The target, a four-helix bundle protein from Algoriphagus (possibly a single domain of it): MKEQLKLRCKVFALSVIEMTEGLARKNATFPICNQIIRSSTSIGANYRAALRARSKAEFLSKLGIVEEEADETLYWLELIKDSGLGEASVIDPIWKECNELLSIFIATIKTSKENQKSSRNPINKSNT

The starting binder, a 113-residue nanobody: DVQLQASGGGSVQAGGSLRLSCVASQNISDFYYLGWYRQVPGSQRERVALIEKDVAIYAGSVEGRFTISRDNAKNSIYLQMNNLKPEDSAVYYCRAFGGRNYWGQGTQVTVSS

Predicted starting complex, target first:
Amino acid sequence: MKEQLKLRCKVFALSVIEMTEGLARKNATFPICNQIIRSSTSIGANYRAALRARSKAEFLSKLGIVEEEADETLYWLELIKDSGLGEASVIDPIWKECNELLSIFIATIKTSKENQKSSRNPINKSNT
Amino acid sequence: DVQLQASGGGSVQAGGSLRLSCVASQNISDFYYLGWYRQVPGSQRERVALIEKDVAIYAGSVEGRFTISRDNAKNSIYLQMNNLKPEDSAVYYCRAFGGRNYWGQGTQVTVSS
């Protein structure tokens, strides 16, 4: 349901904001925090924009941005963990949730493109 | 400061049901999010369910089996757990968020095959 996914994206962004408060304070911390806060909050912001789209083309364009921001957020999480700025026990659950959101958006884009062309049932796929 | 008291855990056979309760020391209507999380020793705490107003989200592994609810009059948050599986065995923690996170002390759920 669209309302559930909106809430899930917002809760995800809040978990990232909370995580950044616990990071080791090193030279790289501030620049990486700026990047991940921007990308993680953009997931929900652009999903909300997609829901207000006036055409299917606009909807798909906005969802493409959501996909990019989710993938970028995965990258920042990997850097935070691999650099030692954050602990794996804190980062791994956030990474897993972000990857699940990414999988949902990829599937949503695929389903929307297939519905635009025909009534055939799309192949649904979720990643872990 | 806000206190959350979790209860309702216990042992049950697979396929059974349990209802978890969490009582807050202040009005739960003051919180933006209410939720249940679970943790197996040696693993990360994972979100099981979370509710904002009337919208709830669930972990995929529990969707269709678990239901989060709230009773503002009793300052209580509930988790109804149906069709329980051994994989659901964990310590369950309630959470309330309203600018800060508040966590309950946890209640153990054990599901035997």

The site lay on helices, with Glu3, Gln4, Leu7, Arg8, Lys10, Val11, Leu14 and Glu18 near the target's N terminus and Ser89, Asp92, Pro93, Lys96 and Glu97 much later in the chain. Residues are numbered sequentially along each chain, with no antibody scheme. All structures and binding effects described here were inferred by computation, and none was observed experimentally.

The nanobody's CDR2 initially covered the target's Leu7 with Leu50, Glu52, Val55 and Ile57, and Glu52 also formed a salt bridge with the target's Lys10. Tyr33 of CDR1 rested on Leu7, Lys10 and Leu14, while Asn101 of CDR3 hydrogen-bonded to Glu18. From the framework, Gln44 lay against the target's Ser89 and Pro93, and Arg47 paired with Glu97 despite sitting near the like-charged Arg8. Each mutant was made from the best design so far, called the template, and compared with it.

## Mutant 1

V55Y/A56Q/I57D left the predicted hold on the target far looser. In the template, Val55 lay against the target's Glu3, Gln4 and Leu7, Ala56 grazed Gln4, and Ile57 covered Gln4, Leu7 and Arg8. The mutant could not be placed reliably. A carboxylate beside Leu7 or extra bulk in the loop could each have been costly, but the replacements could not be judged separately.

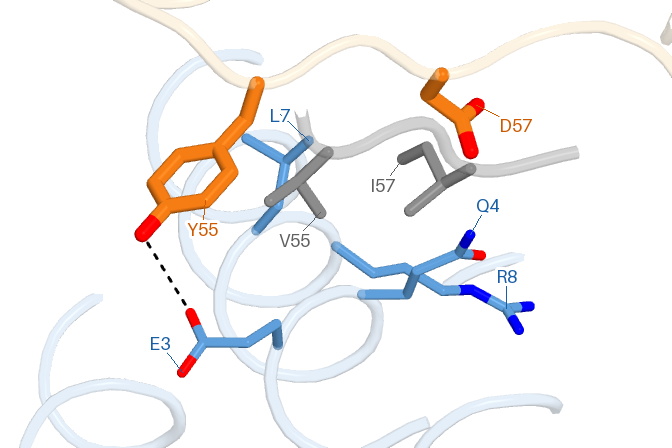
V55Y and I57D beside the target's Glu3, Gln4, Leu7 and Arg8, with old side chains in gray, new ones in orange and target residues in blue. Each close-up shows one of several predicted models, with close polar atoms joined by dashes; the discussion ignores those that don't recur across predictions.

## Mutant 2

The binder was altered by V55F, and its modelled grip loosened greatly. No dependable complex emerged. Since phenylalanine is also hydrophobic, size or shape was the likelier problem: the surface formed by the target's Glu3, Gln4 and Leu7 seemed to suit a compact valine better than a ring.

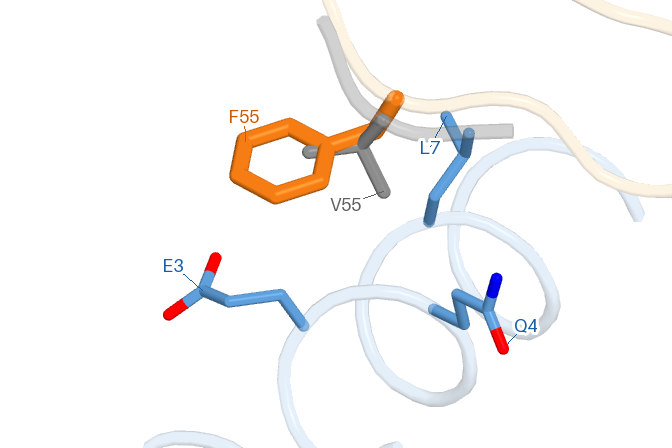
V55F with the target's Glu3, Gln4 and Leu7.

## Mutant 3

R95K, in CDR3, tended to leave predicted binding alone. Arg95 had only brushed the target's Glu18, and Lys95 made no lasting contact. The charge was conserved and there was little to lose, so the starting design remained the template.

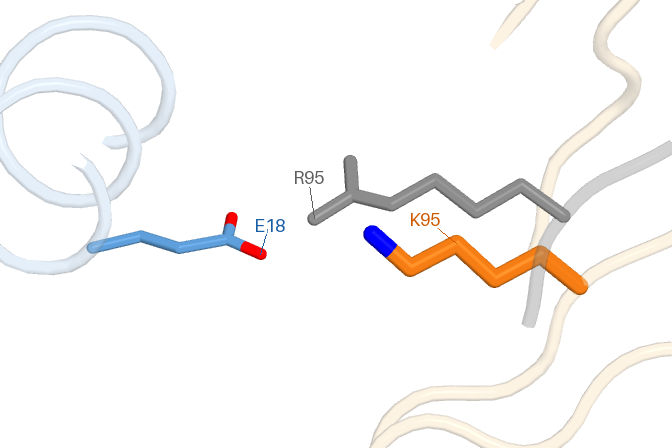
R95K near the target's Glu18.

## Mutant 4

Introduced into the template, I57T produced a large computed loss in binding. Ile57 had covered the target's Gln4, Leu7 and Arg8, whereas the mutant found no convincing position. Threonine keeps the beta branch but is shorter and polar, probably a poor match for a leucine and the aliphatic stems of its neighbours.

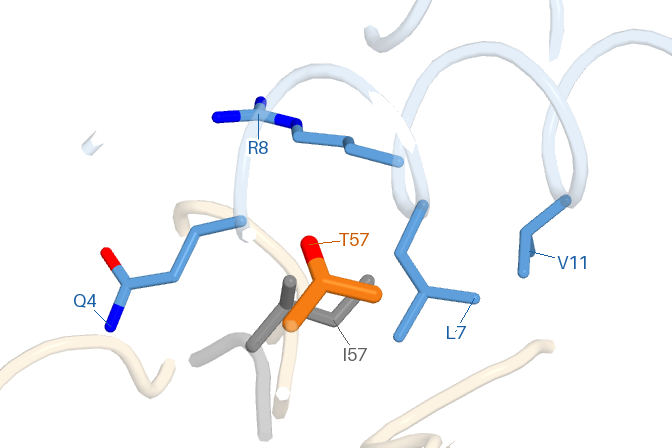
I57T with the target's Gln4, Leu7, Arg8 and Val11.

## Mutant 5

Y32V left the predicted hold tighter, and this mutant became the template. Tyr32 had made no persistent contact, and Val32 only skimmed the target's Lys10. The clearer changes were elsewhere: the binder's Tyr33 gained Val11 and let go of Leu14, while Arg95 formed a salt bridge with Glu18. Removing the ring may have let the neighbouring loops settle differently against the helix.

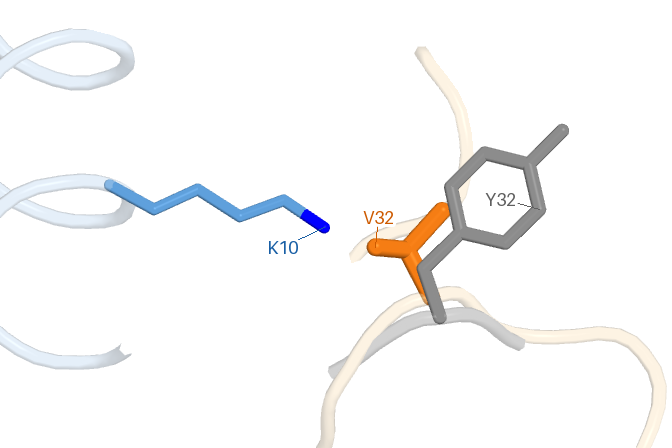
Y32V near the target's Lys10.

## Mutant 6

The binder was next altered by I57V, which greatly loosened its expected grip. Valine is just one carbon smaller and still nonpolar, yet the mutant could not be positioned with any assurance. Polarity was therefore unlikely to be the whole story with threonine. Covering the target's Gln4, Leu7 and Arg8 appeared to require isoleucine's full reach.

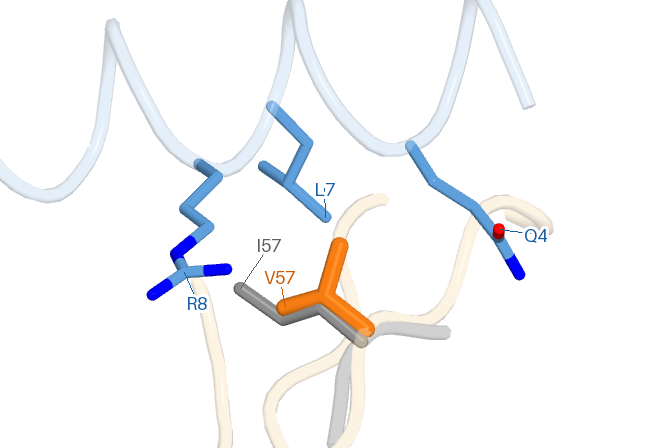
I57V with the target's Gln4, Leu7 and Arg8.

## Mutant 7

Consider E52Q/R95K/N101K, which made predicted binding far worse. In the template, Glu52 lay against the target's Leu7 and paired with Lys10, while Arg95 and Asn101 both engaged Glu18. The mutant gave no trustworthy complex. Glutamine cannot form a salt bridge, which was a plausible cause, but both partners of Glu18 changed at the same time.

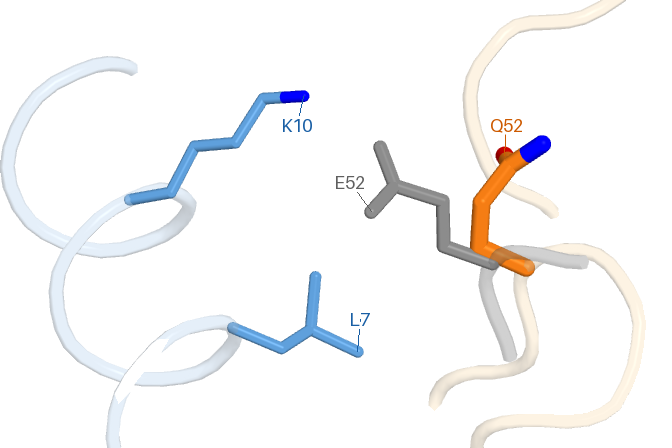
E52Q with the target's Leu7 and Lys10, the mutant laid onto the template's pose.

## Mutant 8

Y33P/E52Q/N101I produced a large modelled loss in binding, again with no reliable placement. It removed the ring that lay on the target's Val11, the charge that paired with Lys10 and the amide that hydrogen-bonded to Glu18. Proline might also have distorted CDR1. E52Q was shared with the previous mutant, which made it a suspect without isolating it.

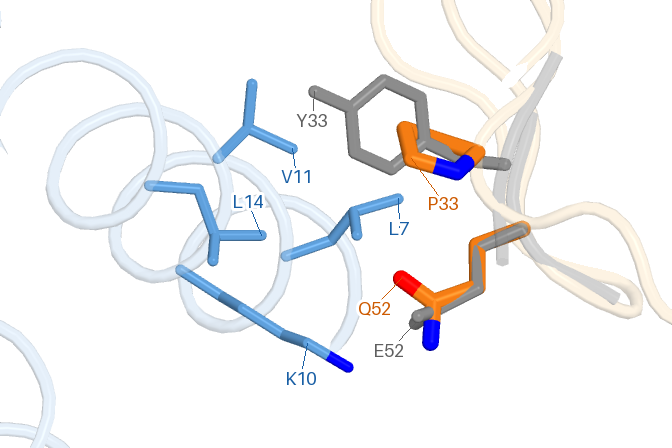
E52Q and Y33P with the target's Leu7, Lys10, Val11 and Leu14, the mutant laid onto the template's pose.

## Mutant 9

G99R left the computed hold tighter and was carried into the template. Neither glycine nor arginine at this CDR3 position kept in touch with the target. The binder's Tyr33, however, now lay against Leu7, Lys10 and Leu14 as well as Val11. Replacing a flexible glycine might have steadied the loop, though the contacts did not reveal how the effect reached Tyr33.

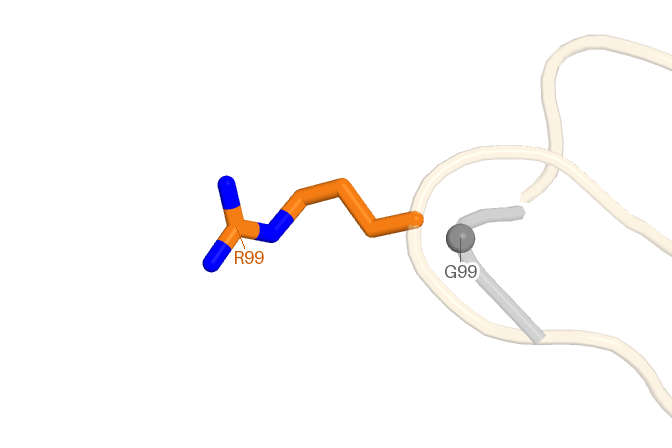
G99R, with no target residue close enough to be drawn.

## Mutant 10

The binder was altered by Y33H/F97K/N101S, and its predicted grip loosened. His33 only grazed the target's Leu7, Lys10, Val11 and Leu14, all of which tyrosine had covered. Ser101 did not keep asparagine's hydrogen bond to Glu18, and neither Phe97 nor Lys97 engaged the target consistently. The thinner interface fitted the outcome without singling out a replacement.

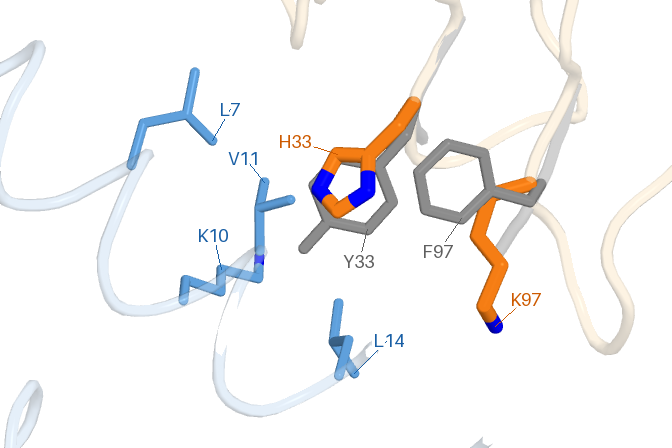
Y33H and F97K with the target's Leu7, Lys10, Val11 and Leu14.

## Mutant 11

Y33M/I57N/N101T made expected binding much worse. Met33 made only glancing contact with the target's Leu7 and Leu14, and Thr101 gave up the bond to Glu18. Asn57 lay on Leu7 and Val11 instead of Gln4 and Arg8, while the binder's Leu50 lost Leu7. A polar amide on that hydrophobic patch was probably unfavorable, in keeping with the other replacements of Ile57.

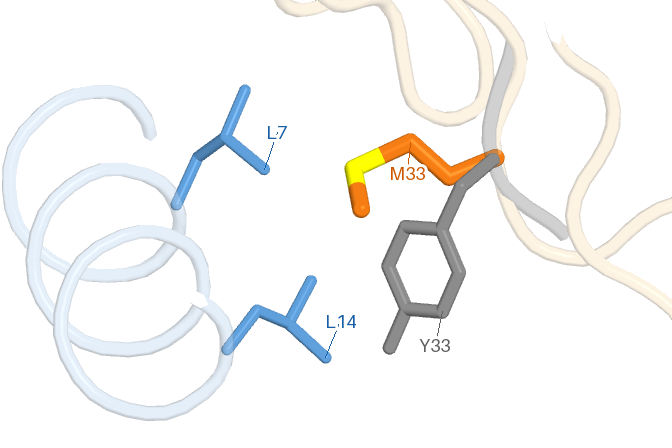
Y33M with the target's Leu7 and Leu14, the template laid onto the mutant's pose.

## Mutant 12

Introduced into the template, N101E produced a predicted loss in binding. Asn101 had hydrogen-bonded to the target's Glu18, whereas Glu101 brought a second negative charge close to it. Trading a hydrogen bond for repulsion was the natural explanation.

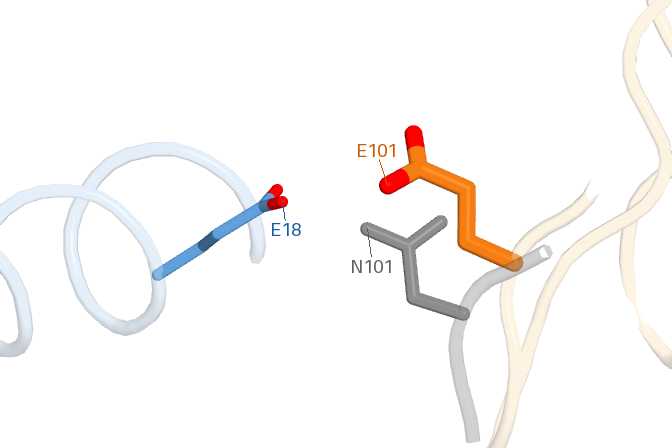
N101E beside the target's Glu18.

## Mutant 13

V55Y/A56S/R95N left the modelled hold far looser. Tyr55 kept the target's Glu3 but lost Gln4 and Leu7, echoing the earlier trouble with rings there. Asn95 gave up the salt bridge to Glu18, and the binder's Tyr33 came away from Leu7, Lys10 and Leu14. Ser56 gained a backbone hydrogen bond with Gln4 and Phe97 reached Leu14, but these evidently did not compensate.

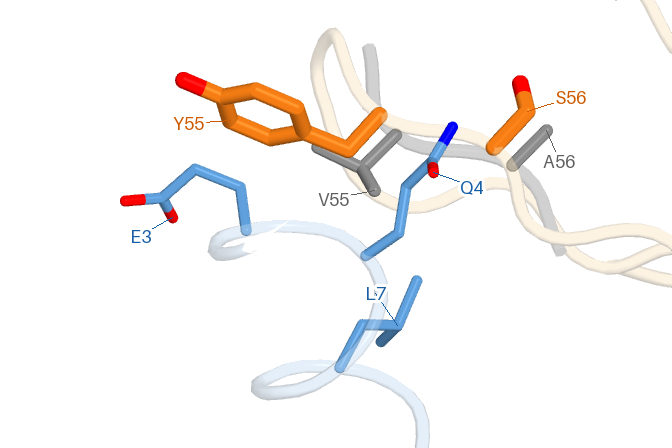
V55Y and A56S with the target's Glu3, Gln4 and Leu7.

## Mutant 14

The binder was altered by Y33H/R95K/N101S. Its predicted grip tightened, and this mutant became the template. His33 retained only the target's Val11, and Lys95 lost the salt bridge to Glu18. In exchange, Ser101 hydrogen-bonded to Glu18 through both backbone and side chain, and the binder's Phe97 settled on Leu14.

Mutant 10 had also carried His33 and Ser101, but with Lys97 and Arg95. Perhaps the smaller histidine was acceptable only when Phe97 could take over Leu14, although the difference at position 95 could equally have mattered.

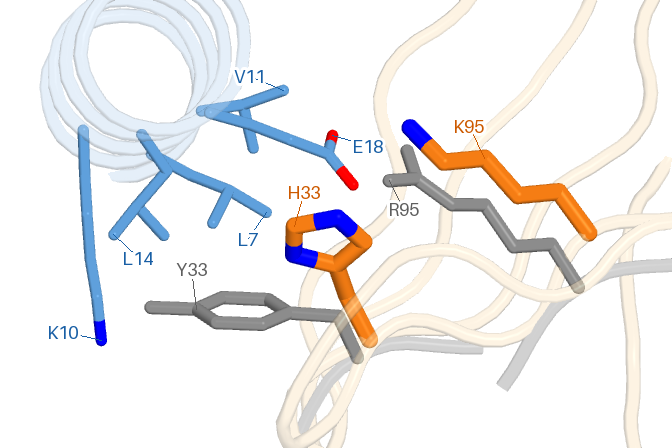
Y33H and R95K with the target's Leu7, Lys10, Val11, Leu14 and Glu18.

## Mutant 15

Consider V32I/L50F/I57Y, which made computed binding far worse and yielded no credible complex. Val32 had only skimmed the target's Lys10, but Leu50 had covered Leu7 and Val11, and Ile57 had covered Gln4, Leu7 and Arg8. Putting rings at both positions probably crowded the patch, though no replacement was isolated.

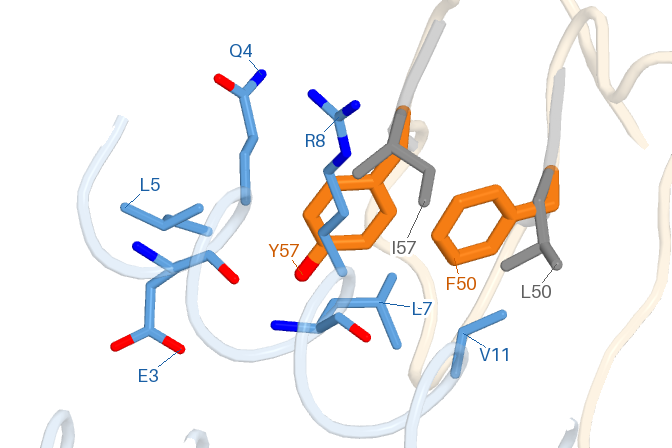
I57Y and L50F with the target's Glu3, Gln4, Leu5, Leu7, Arg8 and Val11, the mutant laid onto the template's pose.

## The resulting design

The best design was mutant 14, which carried Y32V/Y33H/R95K/G99R/N101S. It was predicted to bind far better than the starting nanobody, with moderate confidence in the modelled interface.

Its sequence: DVQLQASGGGSVQAGGSLRLSCVASQNISDFVHLGWYRQVPGSQRERVALIEKDVAIYAGSVEGRFTISRDNAKNSIYLQMNNLKPEDSAVYYCKAFGRRSYWGQGTQVTVSS

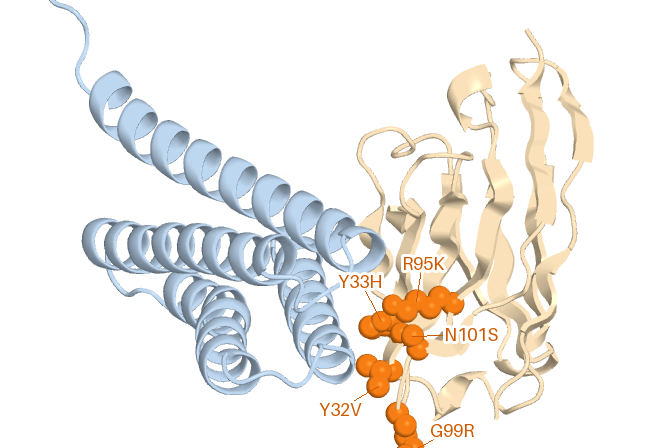
The whole final complex, with the target in pale blue, the binder in pale orange and side chains that differ from the start as orange spheres.

## What the target wanted

The predictions favored a close aliphatic fit around the target's Leu7 and Val11, supplied by the binder's Leu50, Val55 and Ile57. Every mutant that replaced Val55 with a ring, or Ile57 with anything, fared far worse. They also favored keeping the acidic Glu52 opposite Lys10, although it was only replaced in combinations. The framework contacts, finally Gln44 with Asp92 and Pro93 and Arg47 with Glu97, were never tested.

Further along the helix, the favored designs covered the target's Val11 with a ring at position 33, and the best covered Leu14 with Phe97. Opposite Glu18, they carried a small neutral hydrogen-bond donor at position 101, either asparagine or, in the right company, serine. Valine at 32 and arginine at 99 seemed to help indirectly, and position 95 accepted either arginine or lysine. The things to avoid, by these predictions, were extra bulk in CDR2, a shorter or polar side chain at 57, and a negative charge facing Glu18.